A binder for this site on the HTH arsR-type domain-containing protein from Halobacteria faces two kinds of chemistry: it must cover nonpolar helical surface while accommodating a charged, glutamate-rich stretch beside it.

Target sequence: MAAETAHTTPDPDEKDLEQYVDQRLFNDSMGTLADHTARKAALGDERRYAILFLLWEREEVARKELAAAIDDDSFDLSHHLGELVDVGLVARVGAPEDGDGRQTFYKITHLGCQEVDADFRNITGSDPSQ

Starting antibody Fv: VH: QVQLQESGPGLVKPSETLSLTCTVSGFSVNILFWHWVRQAPGKGLEWLGVIFGNIIKFYNTPFTSRLTISVDTSKNQFSLKLSSVTAADTAVYYCARSVRGAFDHWGQGTLVTVSS VL: EIVLTQSPDFQSVTPKEKVTITCRASQSVGKSLHWYQQKPDQSPKLLIKHASTLESGIPSRFSGSGSGTDFTLTINSLEAEDAATYYCQQMRGAHLTFGQGTKLEIK

The predicted pose of the binder on its target:
């Protein structure tokens, strides 16, 4: 078993609970509570989650095919894709180096797969990553 | 256990609409991806389309103008409508579920014949 | 559209022999390639998912390998019950496709 890392109880003057959680749950080199909560906030929209789930299923889809698949003209696909990219759950790929106008593709990242895998396991009781 | 069962008329006249329903038991139709696949007699498998909830639908390119897939949550069913059918649409129609791109459950299939 | 081409279309083999079926994709599908068995008058049955993962309940004589564009389904020591048509399938992107099928007959 790994050695237990002792954390001192915060001084009564300690005013940054976020830093406390960072130290106990996230180490300095692995990420932050702020990044983690931003990702959770991005998944708080039903339609945005549905895009992530589709990319979990399909891995990589052209933007125009995503747009064609959504049966709602008021759906702001660019906004939702942007939110998912900003938090690292989805990556924008296929941009040409020379700028020739090739299709843009979106793909799920490893982190995006982990998020959906965990949710699938929690909701269904099955492990999709076998 | 998850089970899928196709139902609908086995005979459809040319130019009319083919309509099938898949009843899902043992799992919510609101979770995961639900597909229609067909197989013409003596031929290979042909994917028609998929639905996820009421939000996302993909239809195979030859069918985009004729195919509608829908979900009825209250009955735990999803359905296929294929308009303007011809003899080329005669096939066994399967409903299926996918998980991460693999079809892990299939209905038993139903033969639909398009004939005058 | 990603075209999947299987080889061979048809093969007649003796029980206990090793059989190899290939599937070639017209462009890379990573590991998003799955294999199905279909016996006459039955629905398809998932054998191998994600190129090499054996589906629960499938005999260990079945295995899969490959990534990118070239994939192989192997059946070690065929059983009489393995007489069927085998399909590969990909689901990378919006549209999925099946290979044309490989029919195995066993003597």
């Amino acid at each position: 078993m790994a050695a237990e890392t002792a954390h001192t109880t915060p001084d009564p003057d300690e005013k940054d609970l976020e830093q406390y959680v960072d130290q106990r749950l996230f180490n300095d080199s692995m990420g932050t509570l702020a990044d983690h909560t931003a990702r959770k906030a991005a998944l708080g929209d039903e339609r945005r989650y549905a895009i992530l789930f589709l990319l979990w299923e399909r891995e990589e889809v052209a933007r125009k095919e995503l747009a064609a698949a959504i049966d709602d003209d008021s759906f702001d696909l660019s906004h939702h894709l942007g939110e998912l990219v900003d938090v690292g759950l989805v990556a924008r790929v296929g941009a040409p180096e020379d700028g020739d106008g090739r299709q843009t593709f979106y793909k799920i990242t490893h982190l995006g797969c982990q998020e959906v895998d965990a949710d699938f396991r929690n909701i269904t009781g099955s492990d999709p990553s076998q | 256990q998850v089970q899928l069962q196709e139902s609908g008329p086995g005979l459809v006249k040319p130019s009319e609409t083919l309509s099938l329903t898949c009843t899902v038991s043992g799992f919510s139709v609101n979770i995961l991806f639900w597909h229609w696949v067909r197989q013409a007699p003596g031929k290979g498998l042909e994917w028609l389309g998929v639905i996820f909830g009421n939000i996302i639908k993909f239809y195979n390119t030859p069918f985009t103008s004729r195919l509608t897939i829908s979900v009825d949550t209250s009955k735990n069913q999803f359905s296929l409508k294929l308009s303007s059918v011809t003899a080329a649409d005669t096939a066994v129609y399967y409903c299926a579920r996918s998980v991460r791109g693999a079809f892990d459950h299939w209905g038993q299939g139903t033969l639909v014949t398009v004939s005058s | 559209e990603i075209v999947l081409t299987q080889s061979p279309d048809f093969q007649s083999v003796t029980p206990k022999e090793k059989v190899t079926i290939t599937c070639r994709a017209s462009q890379s599908v990573g590991k998003s390639l799955h294999w199905y068995q279909q016996k006459p008058d039955q629905s398809p049955k998932l054998l191998i998912k994600h190129a090499s993962t054996l589906e629960s309940g499938i005999p260990s004589r079945f295995s899969g390998s490959g990534s990118g564009t070239d994939f192989t389904l192997t059946i070690n020591s065929l059983e009489a019950e393995d007489a069927a048509t085998y399909y590969c399938q990909q689901m990378r992107g919006a549209h999925l496709t099946f290979g044309q099928g490989t029919k195995l007959e066993i003597k």

All structures and binding outcomes here come from computation rather than measurement. Numbering is sequential along each chain, and each mutation is made on the template, the best design so far.

## Step 1: heavy L32W

Problem: Judge the heavy L32W variant: does predicted binding drop?

Solution: Yes, it drops. Heavy Leu32 in CDR-H1 rests against target Phe120. Tryptophan may be too bulky here, but the variant yields no reliable structure to confirm that.

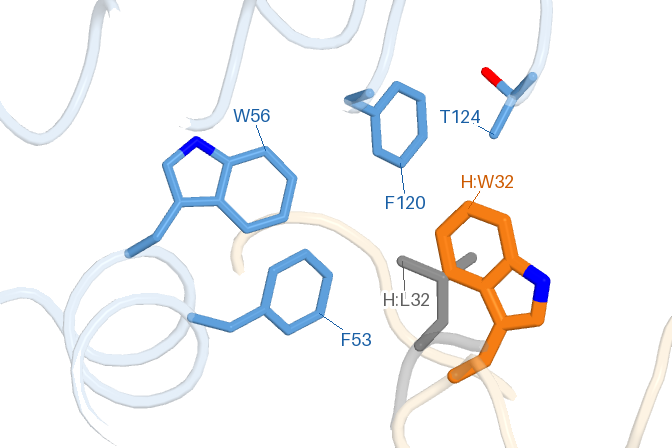
Heavy L32W, with the old side chain gray, the new one orange, and target Phe53, Trp56, Phe120 and Thr124 blue. Dashes in these pictures mark polar contacts in a single prediction; the description keeps to bonds found in a majority of the models.

## Step 2: light A94D

Problem: Is light A94D bad news for predicted binding?

Solution: Yes, it is bad news. Light Ala94 in CDR-L3 hydrogen-bonds through its backbone to target Arg58 and touches target Glu65. The variant cannot be placed with confidence, so repulsion between aspartate and that glutamate remains an inference.

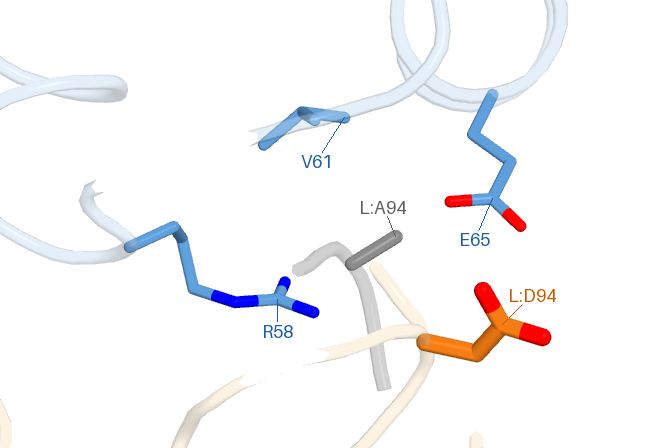
Light A94D beside target Arg58, Val61 and Glu65.

## Step 3: heavy F33R

Problem: With heavy F33R, would you expect a stronger or weaker binder?

Solution: Much weaker, by prediction. Heavy Phe33 in CDR-H1 covers target Phe53, Leu54 and Glu57. The variant's geometry is uncertain, but arginine probably sacrifices aromatic packing and puts charge against nonpolar surface.

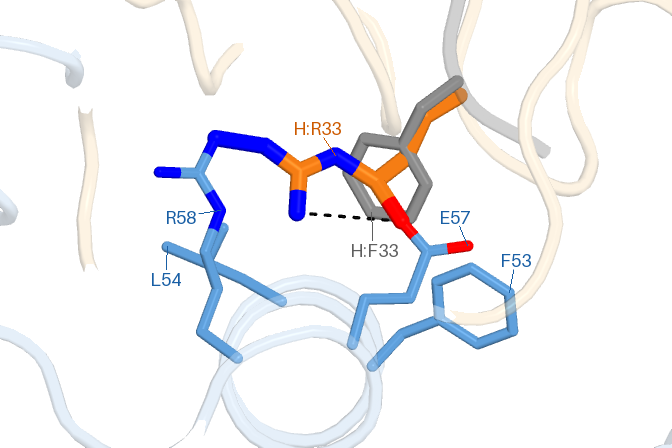
Heavy F33R with target Phe53, Leu54, Glu57 and Arg58.

## Step 4: light R92Y

Problem: Can you order light R92Y without expecting to lose binding?

Solution: Yes, predicted binding improves. Light Arg92 in CDR-L3 forms salt bridges with target Glu59 and Glu60. Tyrosine lies against both and hydrogen-bonds to Glu60, suggesting that close fit can outweigh charge pairing here. The mutation joins the template.

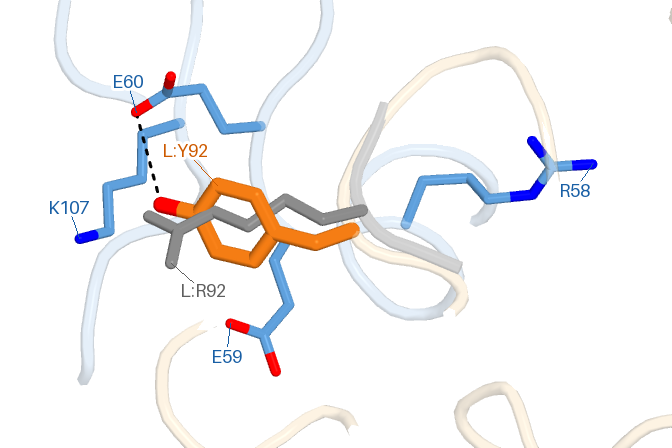
Light R92Y near target Arg58, Glu59 and Glu60.

## Step 5: heavy F58L

Problem: Judge heavy F58L: does modelled binding drop?

Solution: No, it climbs sharply. Heavy Phe58 in CDR-H2 contacts target Leu54, Glu65 and Ala69; leucine keeps only the nonpolar partners. Light His95 now hydrogen-bonds to target Glu65, and heavy Ile56 reaches target Ala69, so the smaller side chain may let its neighbours settle. This becomes the template.

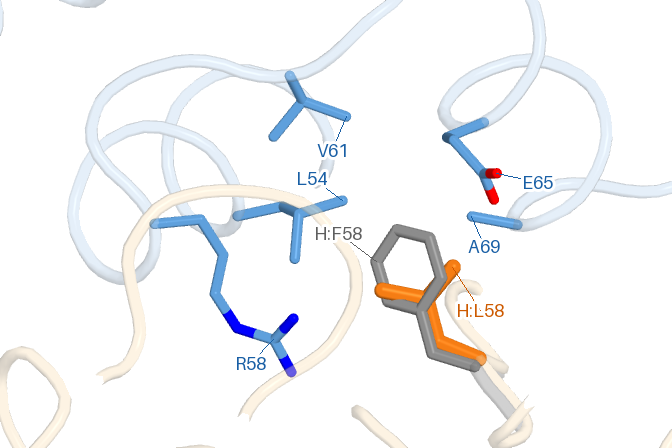
Heavy F58L among target Leu54, Glu65 and Ala69.

## Step 6: light Y92F

Problem: Does light Y92F spell trouble for predicted binding?

Solution: No, it is neither good nor bad. Removing the hydroxyl costs the hydrogen bond to target Glu60, but the ring still meets target Glu59 and Glu60. That bond appears dispensable. The template keeps tyrosine.

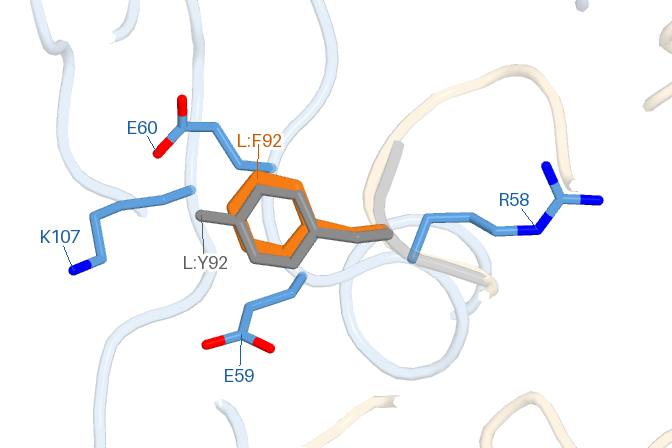
Light Y92F beside target Arg58, Glu59 and Glu60.

## Step 7: heavy I56F

Problem: Would heavy I56F give a stronger or weaker predicted binder?

Solution: Far weaker. Heavy Ile56 in CDR-H2 nestles among target Ala50, Leu54, Ala69 and Ile70. Phenylalanine adds target Ile51, but heavy Ile55 loses target Arg47, heavy Leu58 loses target Leu54, and light His95 loses target Glu65. The ring seems to wedge its neighbours away.

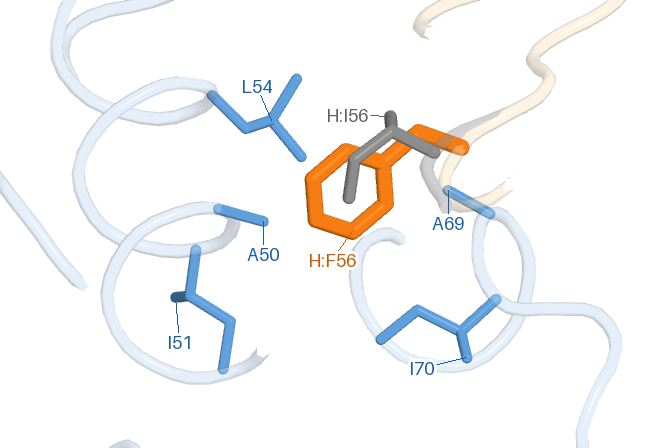
Heavy I56F among target Ala50, Ile51, Leu54, Ala69 and Ile70.

## Step 8: light G93E

Problem: Can you make light G93E without an expected loss of binding?

Solution: Yes, predicted binding holds steady. Light Gly93 in CDR-L3 bonds backbone to backbone with target Arg58. Glutamate loses that pairing, though its backbone still bonds to the arginine. New backbone bonds from light Tyr92 to target Glu59 and Glu60 may compensate. The template keeps glycine.

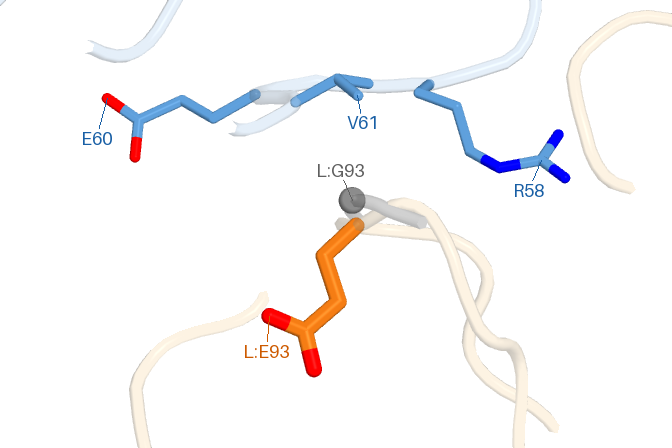
Light G93E with target Arg58, Glu60 and Val61.

## Step 9: light M91Q

Problem: Judge light M91Q: does computed binding fall?

Solution: No, it stays level. Light Met91 in CDR-L3 leans on target Arg58, whereas glutamine only grazes target Glu57, Arg58 and Glu59. Light Leu96 takes over against the arginine, perhaps offsetting the loss. The template is unchanged.

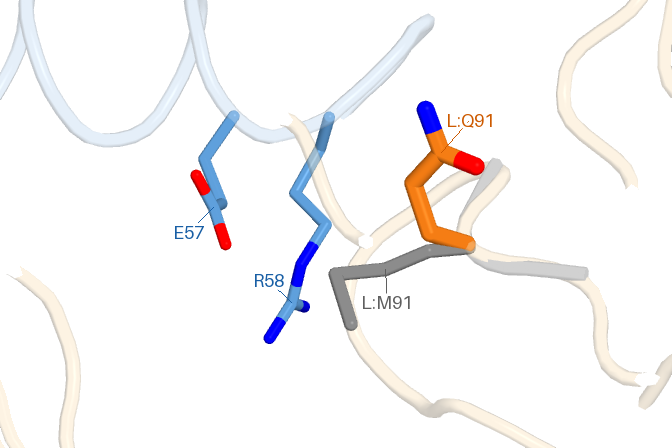
Light M91Q near target Glu57 and Arg58.

## Step 10: light G93D

Problem: Is light G93D bad news for modelled binding?

Solution: No, it makes little difference and is not kept. Like glutamate, aspartate gives up pairing with the backbone of target Arg58 but still bonds to that residue, while light Tyr92 gains backbone bonds to target Glu59 and Glu60. The loop apparently accommodates either acid.

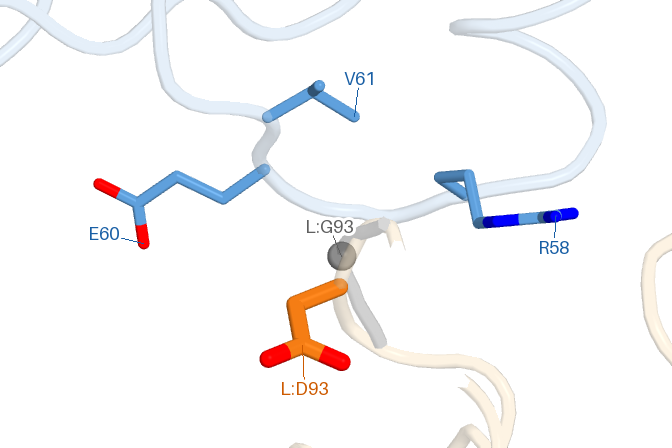
Light G93D beside target Arg58, Glu60 and Val61.

## Step 11: heavy F33V

Problem: If heavy F33V were made, would predicted binding be stronger or weaker?

Solution: Much weaker. Valine retains target Phe53 and Glu57 but no longer reaches target Leu54. Being nonpolar seems insufficient without the ring's reach.

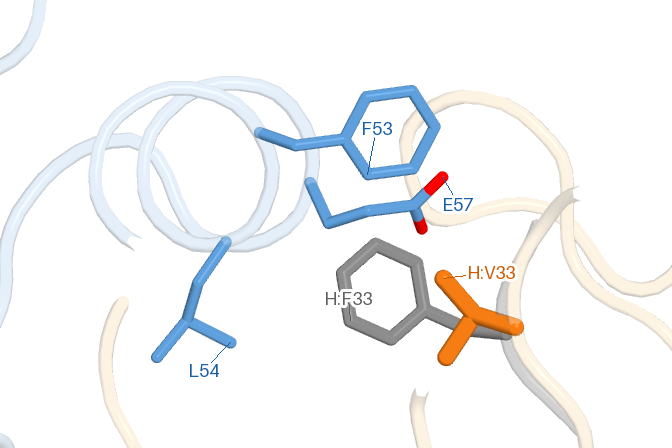
Heavy F33V with target Phe53, Leu54 and Glu57.

## Step 12: light A94G

Problem: Can you order light A94G without worrying about binding?

Solution: No, binding is predicted to drop. Glycine's backbone bonds to target Arg58 and Glu65, but alanine's packing against Glu65 disappears, as does the bond from light His95 to that glutamate. The methyl group may help position the loop.

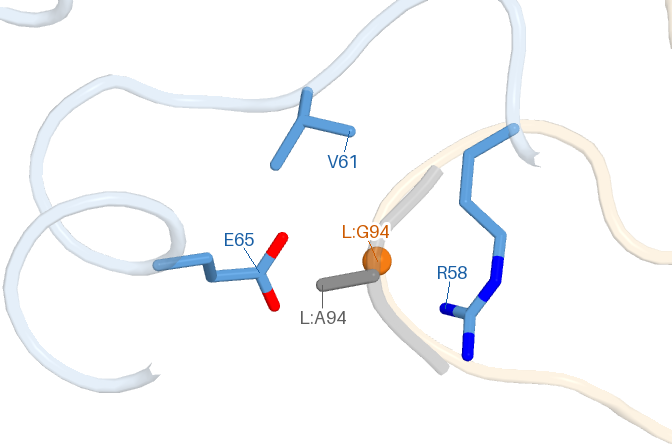
Light A94G near target Arg58, Val61 and Glu65.

## Step 13: heavy K57D

Problem: Judge heavy K57D: does predicted binding decline?

Solution: Yes, it declines. This CDR-H2 position keeps its backbone bond to target Ala69, but heavy Ile56 loses target Ala69 and Ile70, while light Lys49 gains target Gln130. The charge reversal may push the loop away from an acidic surface.

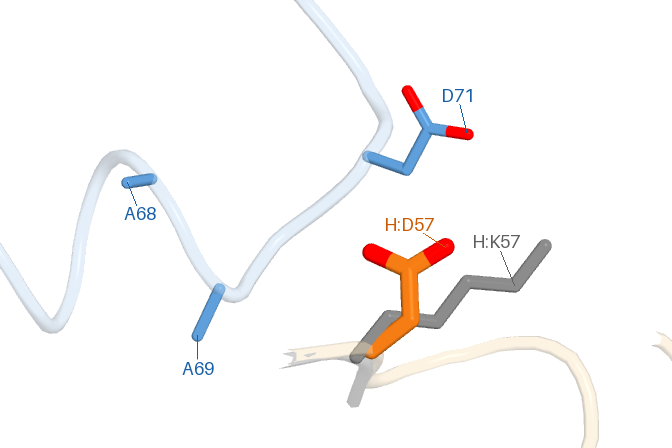
Heavy K57D beside target Ala68, Ala69 and Asp71.

## Step 14: heavy F52M

Problem: Would heavy F52M be bad news for computed binding?

Solution: No, neither good nor bad. Like heavy Phe52 in CDR-H2, methionine covers target Ala50 and Phe53, so a flexible nonpolar chain appears sufficient. The template retains phenylalanine.

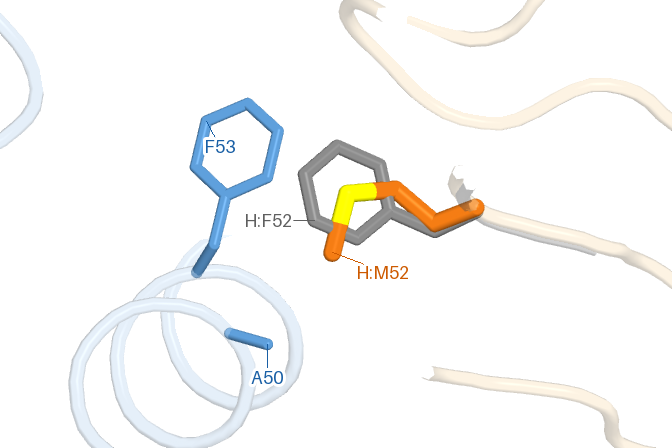
Heavy F52M with target Ala50 and Phe53.

## Step 15: light M91G

Problem: Would you expect light M91G to strengthen or weaken binding?

Solution: Predicted binding is stronger. Methionine's packing against target Arg58 passes to light Leu96, and glycine only brushes target Glu57 and Arg58. Glutamine produces the same handover without benefit, so the contacts do not explain the gain; reduced crowding or a freer backbone might. The mutation enters the template.

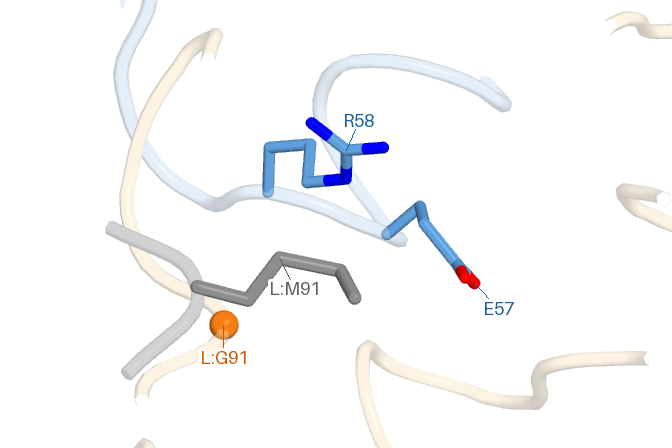
Light M91G beside target Glu57 and Arg58.

## Step 16: heavy I56W

Problem: Can you order heavy I56W and expect to preserve binding?

Solution: No, predicted binding falls steeply. Tryptophan keeps target Leu54 and Ala69 but loses target Ala50 and Ile70, and heavy Ile55 parts from target Glu46, Arg47 and Ala50. Light Thr53 and Tyr92 gain contacts, apparently too little to offset the bulk.

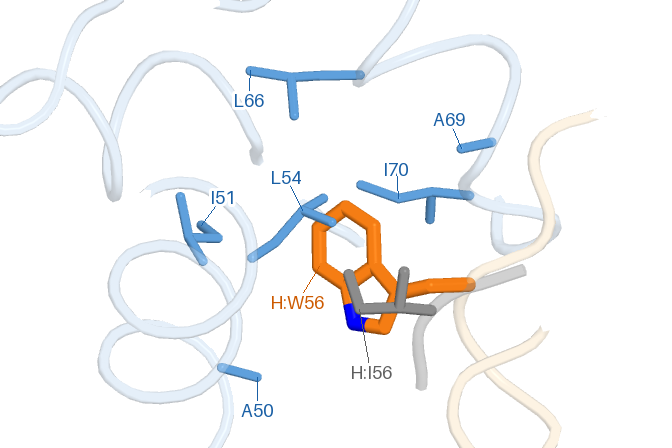
Heavy I56W among target Ala50, Leu54, Ala69 and Ile70.

## Step 17: light Y92H

Problem: Judge light Y92H: does modelled binding drop?

Solution: No, it holds steady. Histidine trades tyrosine's packing and its bond to target Glu60 for a hydrogen bond to target Glu59, seemingly an even exchange. Tyrosine stays in the template.

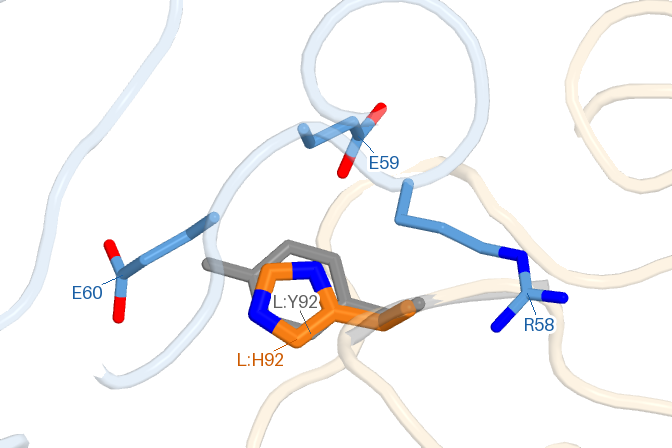
Light Y92H near target Arg58, Glu59 and Glu60.

## What the predictions favor

The best design combines heavy F58L with light R92Y and M91G, and is predicted to bind far better than the start.

Final sequence: VH: QVQLQESGPGLVKPSETLSLTCTVSGFSVNILFWHWVRQAPGKGLEWLGVIFGNIIKLYNTPFTSRLTISVDTSKNQFSLKLSSVTAADTAVYYCARSVRGAFDHWGQGTLVTVSS VL: EIVLTQSPDFQSVTPKEKVTITCRASQSVGKSLHWYQQKPDQSPKLLIKHASTLESGIPSRFSGSGSGTDFTLTINSLEAEDAATYYCQQGYGAHLTFGQGTKLEIK

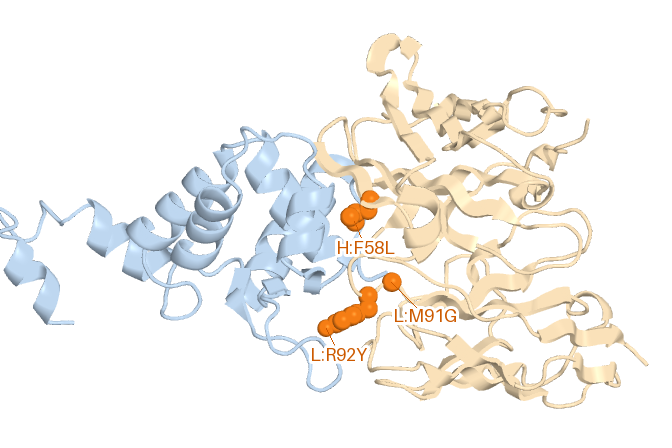
The final complex, with the target pale blue, the binder pale orange and the changed side chains as orange spheres.

On the target's helices, the predictions favor nonpolar side chains of the right size: heavy Phe33 over target Phe53 and Leu54, heavy Leu32 against target Phe120, and heavy Ile56 and Leu58 around target Leu54 and Ala69. Heavy position 52 accepts phenylalanine or methionine. CDR-H3 hydrogen-bonds to target Glu57, though no step tests its contribution.

Along target Arg58 to Glu60, they favor backbone hydrogen bonds from CDR-L3 and a ring at light position 92, whether tyrosine, phenylalanine or histidine. Glycine suits light position 91 and alanine light position 94, while light position 93 tolerates either acid.

The predictions argue most strongly against aromatic bulk at heavy position 56 and against valine or arginine at heavy position 33. They also disfavor tryptophan at heavy position 32, aspartate in place of heavy Lys57, and aspartate or glycine at light position 94.